A nanobody against a molybdopterin synthase sulfur carrier subunit

A glutamate projects from a helix of the target, with small nonpolar residues farther along the helix and acidic loops nearby. The target is the molybdopterin synthase sulfur carrier subunit from Planctomycetota, and the binder is a nanobody. All structures and outcomes here are a model's predictions, unverified by experiment.

Target sequence: MNIRVIISGRHYDQLGHVPGELSLEEGASVDEALGVIQAALPEGNRLPPSCLVAVSGQHLGTLASHQERTLTEGDELVVIAPVAGG

Starting nanobody: EVQLVESGGGLVQAGGSLRLSCAASGFISSDNWRYWYRQAPGKEREWVAAILSRGNTAYADSVKGRFTISRDNSKNTVYLQMNSLKPEDTAVYYCNVGDASRWYSGDGYWGQGTQVTVSS

Modelled complex:
């Protein structure tokens, strides 16, 4: 299945290596998608735990503490990194 | 402490295949996410493949369809089957075991790497 990925944050250039779309196996979770995104970041970079997470308009919480959700074809995963860097 | 040892690298002609192994010397939960990375000379280390807590897999676009990650939990081993190899795949390949409960990679345990060289 394919999902869209949107990452907004202070280090946009570094996050530009993350594809705007992920191909995952059926039944993948939000956590699994976030793990792939984190693995794809340039060496030495990681998303702050306080990033906000939403899927297809549903607000799930932060990277550190969010509601679990199973992804489906065409879902849009949005990660919003805090501007203050935290 | 967990130690990871990669093996199976070597010299292979373009179009050939190799199977890399990553054996762990310690307990790794089936919930830990396992990754392969690679680093070519003069370049940043890049992610190649992941096998996640439920056995779900993911691949970098550059290797999708050619590489397959798998695991054997009874042997505490992760594999990377590399088919249709290209000179661009030449790199040191590293395995990494991350904290599956944390959804992220790049932390945890790293191997020393195994060299893969693909001749044209």
């Amino acid at each position: 299945m394919n999902i869209r990925v949107i990452i907004s944050g202070r280090h946009y250039d570094q996050l530009g290596h993350v594809p705007g779309e992920l191909s995952l196996e059926e039944g993948a979770s939000v956590d699994e998608a976030l793990g792939v995104i984190q693995a794809a970041l340039p060496e030495g970079n990681r998303l702050p735990p306080s990033c906000l997470v939403a899927v297809s308009g549903q607000h799930l919480g932060t990277l550190a503490s969010h509601q679990e959700r199973t992804l489906t074809e065409g879902d849009e995963l949005v990660v919003i990194a805090p501007v203050a860097g935290g | 402490e967990v130690q990871l040892v990669e093996s199976g690298g070597g010299l292979v002609q373009a179009g050939g295949s190799l199977r890399l192994s990553c054996a762990a010397s310690g307990f790794i939960s089936s919930d830990n996410w396992r990754y392969w990375y690679r680093q070519a000379p003069g370049k940043e280390r890049e992610w190649v493949a992941a096998i996640l807590s439920r056995g779900n897999t993911a691949y970098a676009d550059s290797v999708k369809g050619r590489f397959t990650i798998s695991r054997d939990n009874s042997k505490n081993t992760v594999y990377l089957q590399m088919n249709s190899l290209k000179p661009e795949d030449t790199a040191v390949y590293y395995c990494n075991v991350g904290d599956a409960s944390r959804w992220y990679s790049g932390d945890g345990y790293w191997g020393q790497g195994t060299q893969v060289t693909v001749s044209s």

Numbering is sequential along each chain, not by an antibody scheme. That glutamate is the target's Glu32. Each round mutates the current lead, the best nanobody so far, and is compared with it.

Round 1. Binder Ser53, in CDR2, only grazes target Glu32. In the model, does p.Ser53Ile tighten or loosen the complex? Result: It loosens the modelled complex and is dropped. The variant cannot be placed reliably, so a poor fit for the branched, greasy side chain is only a guess.

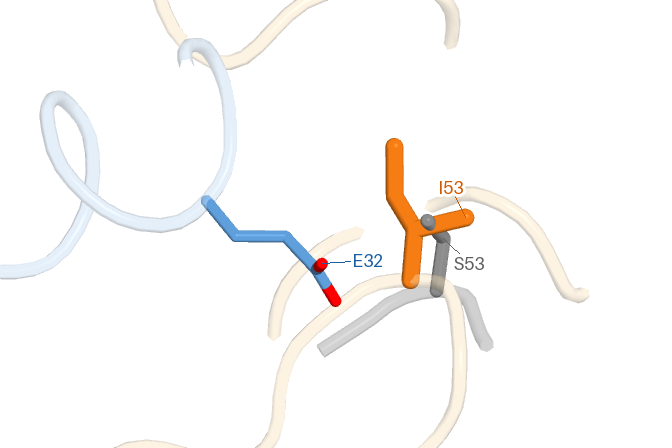
Close-up of p.Ser53Ile with target Glu32, showing the old side chain in gray, the new in orange and target residues in blue. Here and below, any dashes link polar atoms that lie close in one sampled model; some don't hold up in repeat predictions, and the text doesn't count them.

Round 2. Binder Gly55, in CDR2, brushes target Glu25. Is p.Gly55Asp predicted to improve on the current lead? Result: Yes, greatly, and it becomes the lead. Asp55 makes no lasting target contact. However, the backbones of binder Ser53 and Tyr104 gain hydrogen bonds to target Glu32 and Gln38 respectively, and Tyr104 settles against target Leu63. Binder Arg54 loses its salt bridge to target Glu32 and its bond to the backbone of target Gly27. The benefit seems indirect: replacing a flexible glycine may favor a better loop shape.

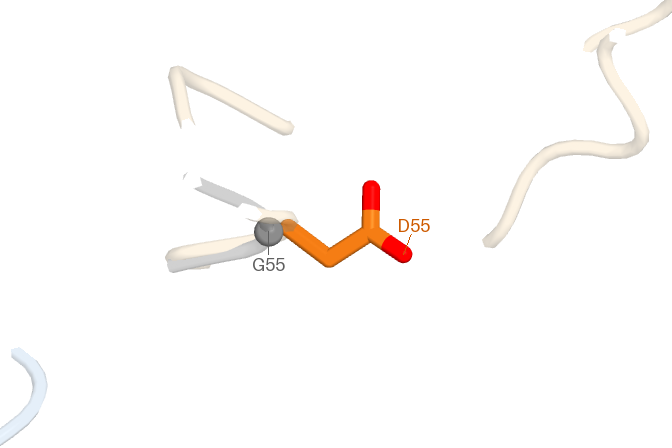
Close-up of p.Gly55Asp, with no target residue near enough to draw.

Round 3. Binder Ser53 now hydrogen-bonds to target Glu32 through its backbone. How does p.Ser53Lys look for binding? Result: Poor; predicted binding deteriorates, and serine stays. Lys53 hardly reaches Glu32, and binder Tyr104 loses its backbone bond to target Gln38. A positive charge near an acid apparently cannot make up for a disturbed fit.

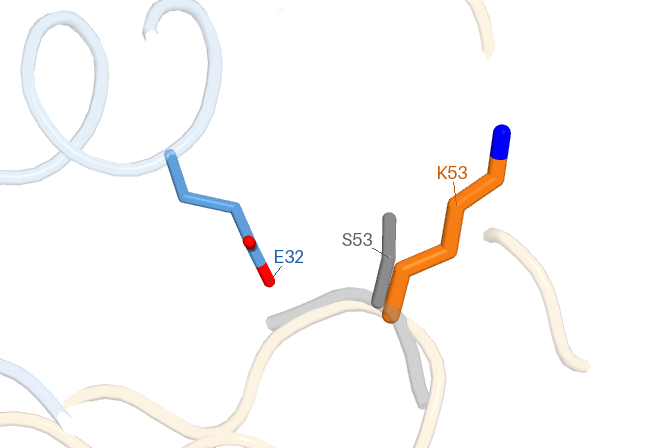
Close-up of p.Ser53Lys with target Glu32.

Round 4. Binder Leu52, in CDR2, rests against target Glu32. Is p.Leu52Lys expected to strengthen, weaken or preserve binding? Result: It weakens it greatly, by this estimate, and is discarded. No dependable bound arrangement emerges. Leucine may cover the glutamate's carbon stem in a way a long, charged side chain cannot.

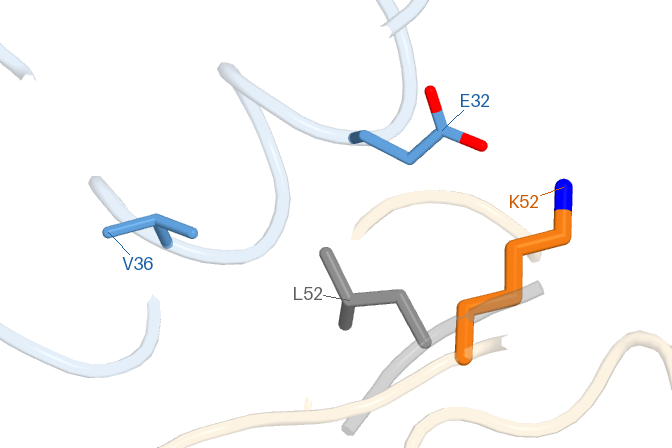
Close-up of p.Leu52Lys with target Glu32 and Val36.

Round 5. Binder Thr57, in CDR2, hydrogen-bonds to target Glu25. Does p.Thr57Ser tighten or loosen the computed complex? Result: It loosens it sharply, and threonine stays. The nanobody's position becomes uncertain. Serine keeps the hydroxyl, so threonine's methyl branch may be needed to orient that group or steady the backbone.

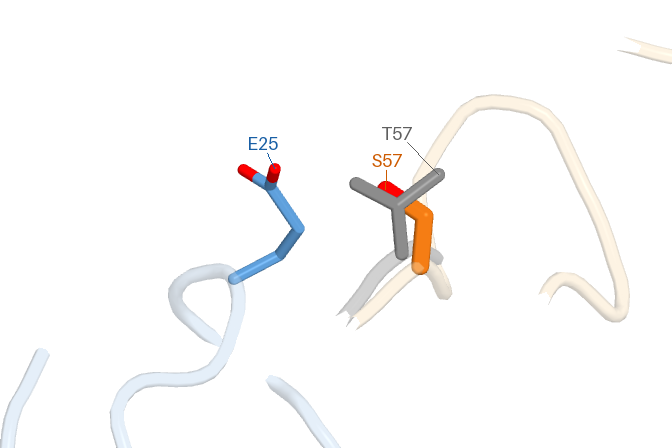
Close-up of p.Thr57Ser, overlaid on the lead's pose, with target Glu25.

Round 6. Binder Ala58, in CDR2, lies against target Val36. Is p.Ala58Arg a predicted improvement? Result: No, it is a long step backward and is dropped. The model finds no convincing way to dock it. A spot that suits a methyl group probably lacks room for arginine.

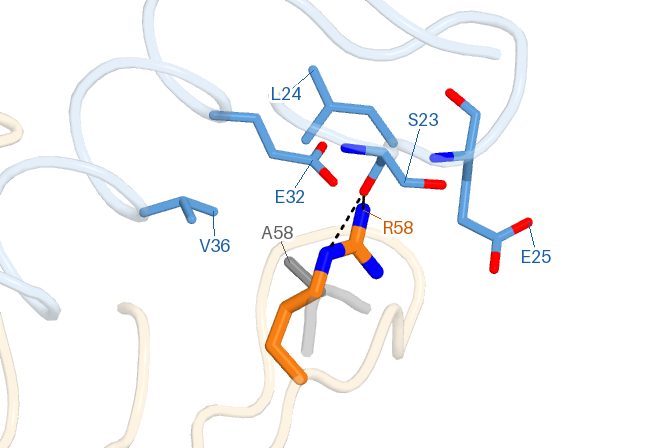
Close-up of p.Ala58Arg with target Ser23, Leu24, Glu25, Glu32 and Val36.

Round 7. Binder Ser53 offers its backbone to target Glu32. What is the outlook for p.Ser53Arg? Result: Unfavorable; modelled binding declines, and the lead stands. Arg53 keeps the backbone bond and adds a hydrogen bond to target Ser29, but binder Asn56 stops resting against Glu32. The new bond may come at the expense of the loop's fit.

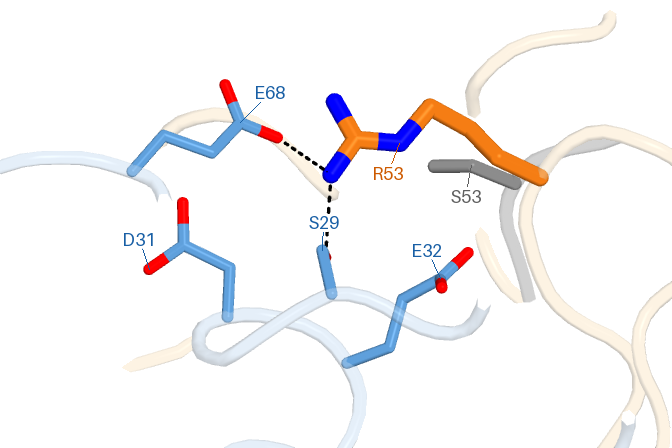
Close-up of p.Ser53Arg with target Ser29, Asp31, Glu32 and Glu68.

Round 8. Binder Leu52 leans on target Glu32. Binder Tyr104, in CDR3, contacts target Pro49, Leu63 and Ala64 and bonds to Gln38 through its backbone. Should p.Leu52Arg + p.Tyr104Leu strengthen, weaken or preserve binding? Result: Predicted binding is far weaker, and neither is kept. The complex is too uncertain to read. Charge at 52, loss of the ring at 104, or both could be responsible.

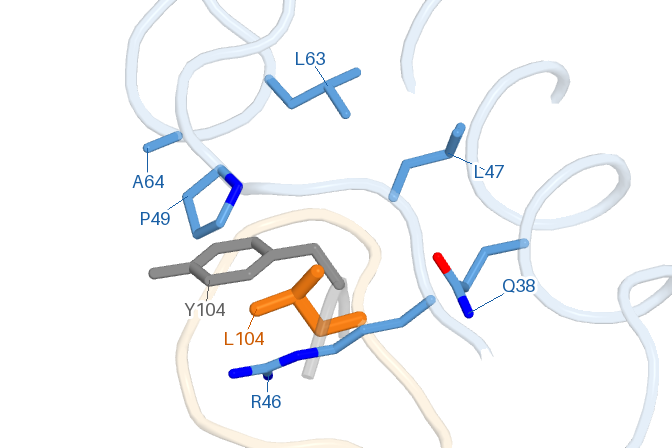
Close-up of p.Tyr104Leu with target Gln38, Arg46, Leu47, Pro49, Leu63 and Ala64.

Round 9. Binder Ser53 has its backbone bond to target Glu32. Does p.Ser53Phe make the modelled complex tighter or looser? Result: Looser, so it is set aside. That bond survives, but binder Tyr104 and Ser105 lose their backbone bonds to target Gln38 and Arg46 respectively. Bulk in CDR2 may shift the nanobody enough to affect CDR3.

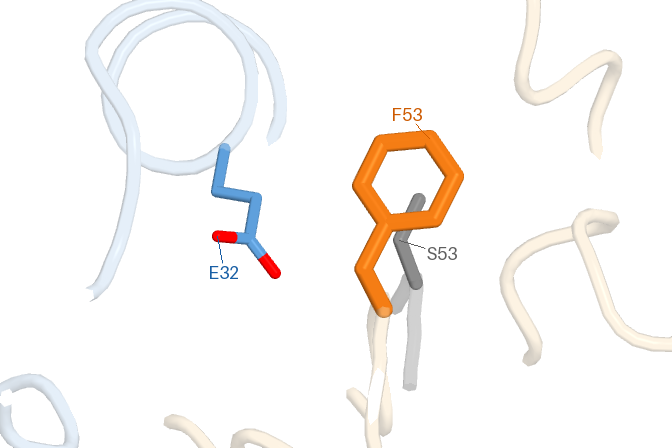
Close-up of p.Ser53Phe with target Glu32.

Round 10. Binder Leu52 sits against target Glu32. Is p.Leu52Tyr predicted to beat the current lead? Result: No, it falls far behind, and leucine stays. No trustworthy placement is found. Since an uncharged ring fares as badly as lysine, size and shape probably matter here as well as charge.

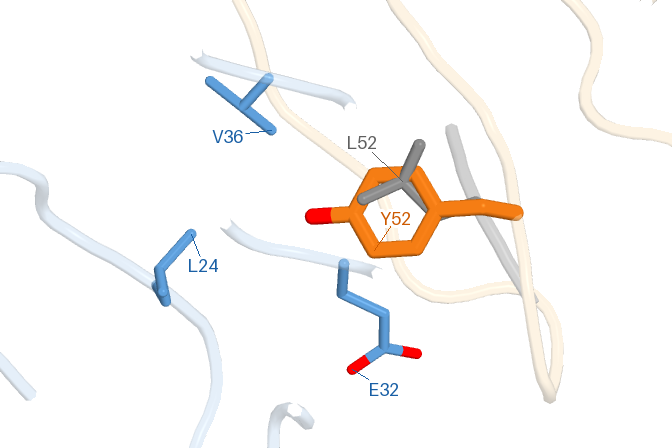
Close-up of p.Leu52Tyr with target Leu24, Glu32 and Val36.

Round 11. Binder Thr57 hydrogen-bonds to target Glu25, and the backbone of binder Ser105, in CDR3, to target Arg46. How does p.Thr57Ile + p.Ser105Arg look? Result: Very poor for predicted binding, and both are dropped. The binding mode is unresolved. Isoleucine removes a hydroxyl and arginine puts positive charge near Arg46, but their effects cannot be separated.

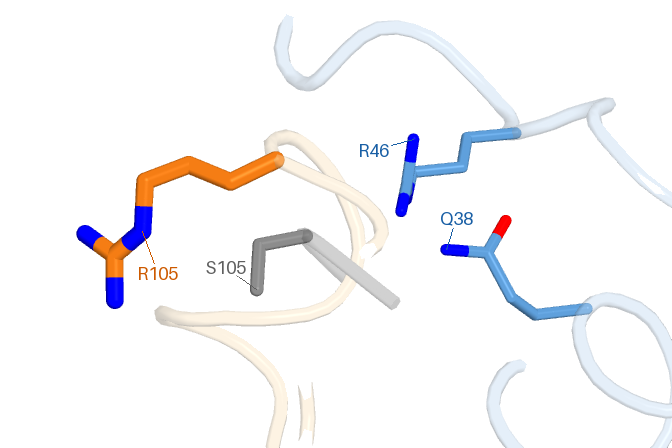
Close-up of p.Ser105Arg, overlaid on the lead's pose, with target Gln38 and Arg46.

Round 12. Binder Thr57 holds target Glu25 by a hydrogen bond. Is p.Thr57His estimated to strengthen, weaken or preserve binding? Result: It weakens it severely in the model and is not kept. The nanobody has no well-defined seat. Histidine can donate a hydrogen bond, but probably not with threonine's compact geometry.

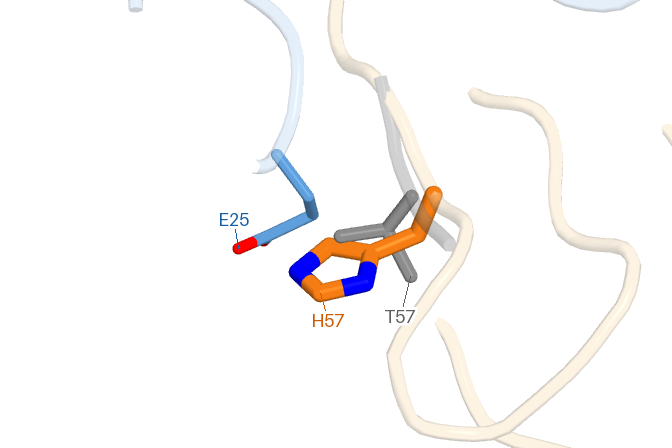
Close-up of p.Thr57His, overlaid on the lead's pose, with target Glu25.

Round 13. Binder Ala58 touches target Val36. In the model, does p.Ala58Met tighten or loosen the complex? Result: It loosens the modelled complex greatly, and alanine stays. The docking is again unreliable. Methionine is nonpolar, so its setback alongside arginine's suggests a shortage of space.

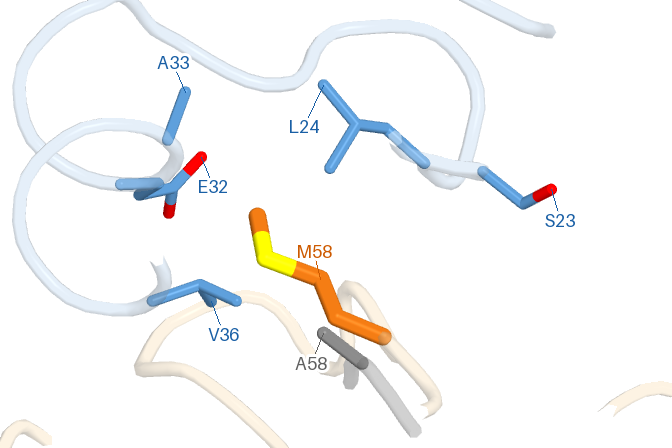
Close-up of p.Ala58Met with target Ser23, Leu24, Glu32, Ala33 and Val36.

Round 14. Binder Trp103, in CDR3, lies across target Leu34, Gly35 and Leu63. Is p.Trp103Met a predicted improvement? Result: No, it is roughly equal, and the lead stands. Met103 contacts target Pro49 and Ala64 and takes over the backbone bond to target Gln38 from binder Tyr104. That tyrosine leaves target Leu63 and Ala64, rests against Gln38 and Arg46, and hydrogen-bonds to the backbone of target Leu47. CDR3 seems able to find a comparable alternative fit.

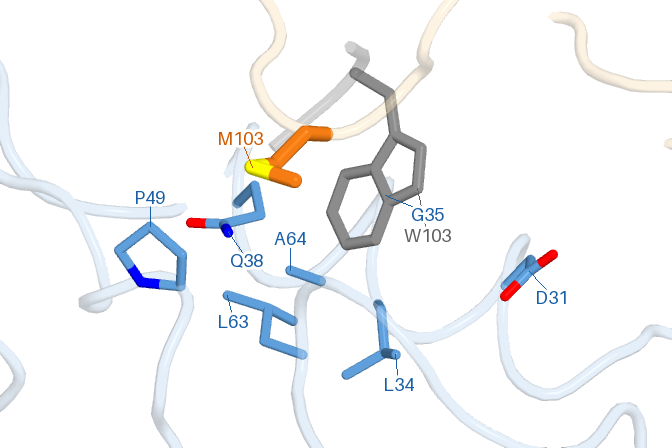
Close-up of p.Trp103Met with target Asp31, Leu34, Gly35, Gln38, Pro49, Leu63 and Ala64.

Round 15. Binder Tyr104 covers target Pro49, Leu63 and Ala64, with a backbone bond to Gln38. How does p.Tyr104Phe look for binding? Result: Unremarkable; predicted binding is about unchanged, and tyrosine stays. Phe104 keeps these contacts except the one with Pro49. The hydroxyl appears dispensable on this nonpolar patch.

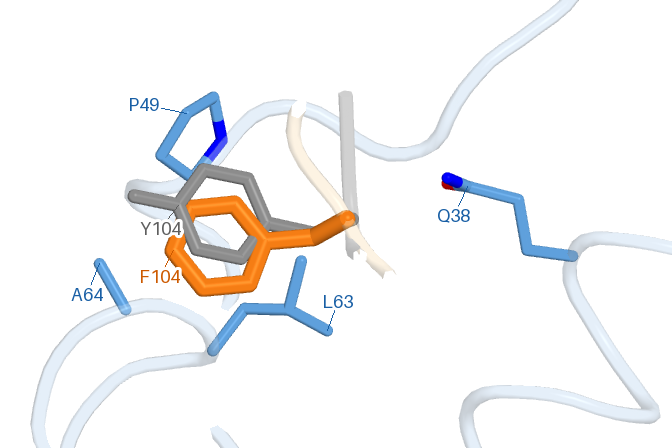
Close-up of p.Tyr104Phe with target Gln38, Pro49, Leu63 and Ala64.

Round 16. Binder Ser53 bonds through its backbone to target Glu32. Is p.Ser53Met expected to strengthen, weaken or preserve binding? Result: It weakens it, by this estimate, and is discarded. Met53 keeps the bond and also nestles against Glu32, so the contacts do not explain the decline.

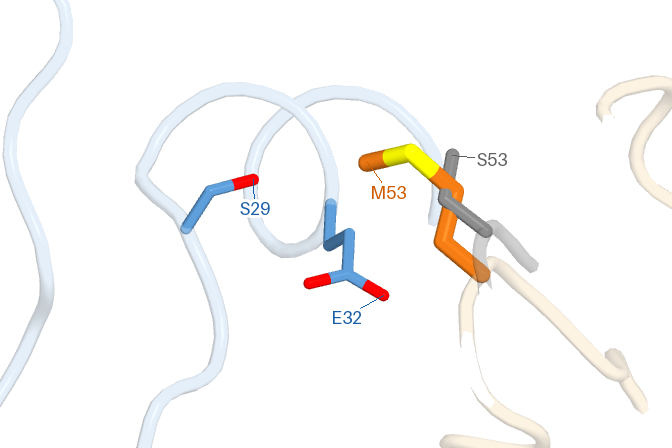
Close-up of p.Ser53Met with target Ser29 and Glu32.

Round 17. The backbone of binder Ser105 hydrogen-bonds to target Arg46. Does p.Ser105Thr tighten or loosen the computed complex? Result: It tightens it and becomes the lead. Thr105 makes the same bond, so the contacts offer no explanation. Its branched side chain may help steady CDR3.

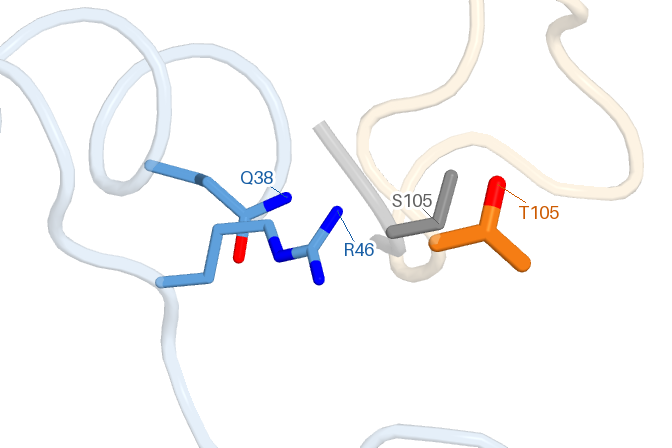
Close-up of p.Ser105Thr with target Gln38 and Arg46.

Round 18. Binder Asn56, in CDR2, touches target Glu25 and Glu32 and hydrogen-bonds to the latter. Binder Ser101, in CDR3, has no stable target contact. Is p.Asn56Arg + p.Ser101Arg predicted to improve on the current lead? Result: Yes, and both are carried forward. Arg56 lies along target Glu25, Gly27 and Ala28 and forms a salt bridge with Glu32, while binder Thr57 gains a backbone bond to Glu25. Arg101 makes no lasting contact. The salt bridge is a plausible cause, but neither mutation is tested alone, and both add positive charge opposite an acidic target.

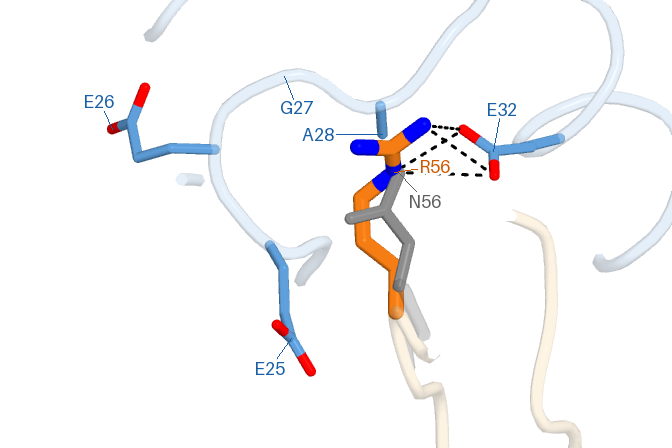
Close-up of p.Asn56Arg with target Glu25, Glu26, Gly27, Ala28 and Glu32.

Round 19. Binder Ser53 now hydrogen-bonds to target Glu32 through both backbone and side chain. How does p.Ser53Val look for binding? Result: Very poor; predicted binding drops steeply, and serine stays. Val53 keeps only the backbone bond. Binder Thr57 loses its backbone bond to target Glu25, although binder Lys64 gains a hydrogen bond to target Ser23. Every replacement tried at 53 is larger than serine and lacks its hydroxyl, suggesting that size, the hydroxyl or both matter.

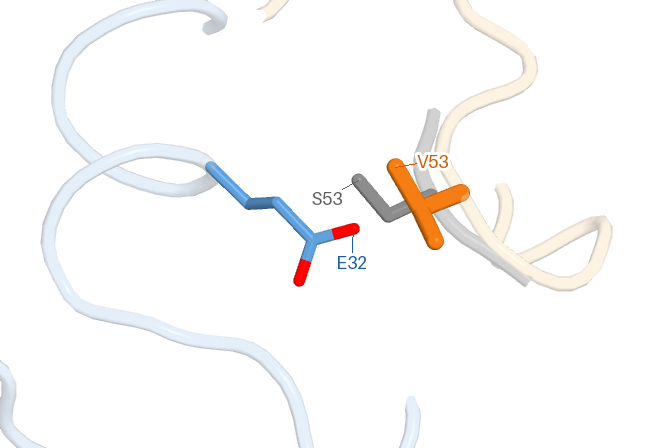
Close-up of p.Ser53Val with target Glu32.

The best design overall is the round 18 lead, carrying p.Gly55Asp + p.Asn56Arg + p.Ser101Arg + p.Ser105Thr. It is predicted to bind far better than the starting nanobody, and its interface is modelled with confidence.

Final nanobody: EVQLVESGGGLVQAGGSLRLSCAASGFISSDNWRYWYRQAPGKEREWVAAILSRDRTAYADSVKGRFTISRDNSKNTVYLQMNSLKPEDTAVYYCNVGDARRWYTGDGYWGQGTQVTVSS

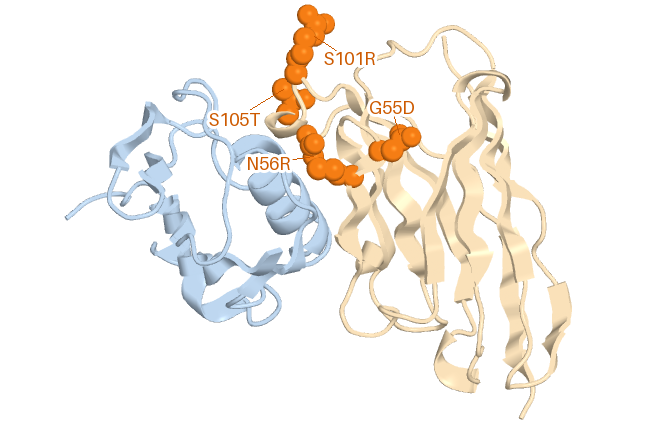
The final complex, with the target in pale blue, the binder in pale orange and the side chains that differ from the start as orange spheres.

What does this target want from a binder? The predictions favor a closely fitted CDR2 around target Glu32, Glu25 and Val36. On the binder, that means leucine at 52, a small hydroxyl-bearing serine at 53, threonine at 57 and a compact alanine at 58. Aspartate is preferred to glycine at 55, probably for loop shape. Arginine at 56 supplies a salt bridge, though its benefit is seen only together with Arg101.

CDR3 appears more forgiving. Tryptophan or methionine at 103 and either aromatic ring tried at 104 suit the target's nonpolar patch around Pro49, Leu63 and Ala64, and threonine is favored over serine at 105. Binder Trp33, Tyr35 and Trp47 also lie against the target helix, and binder Arg45 pairs with target Glu43, but none of these is varied. Nor is binder Glu44, which sits near the like charge of Glu43.

The predictions argue against added bulk at binder positions 52, 53 and 58, and against replacing Thr57, even with serine. They also discourage adding positive charge merely because an acid is near: it is disfavored at 52, 53 and 58, and the arginine that does pair with target Glu32 reaches it from position 56.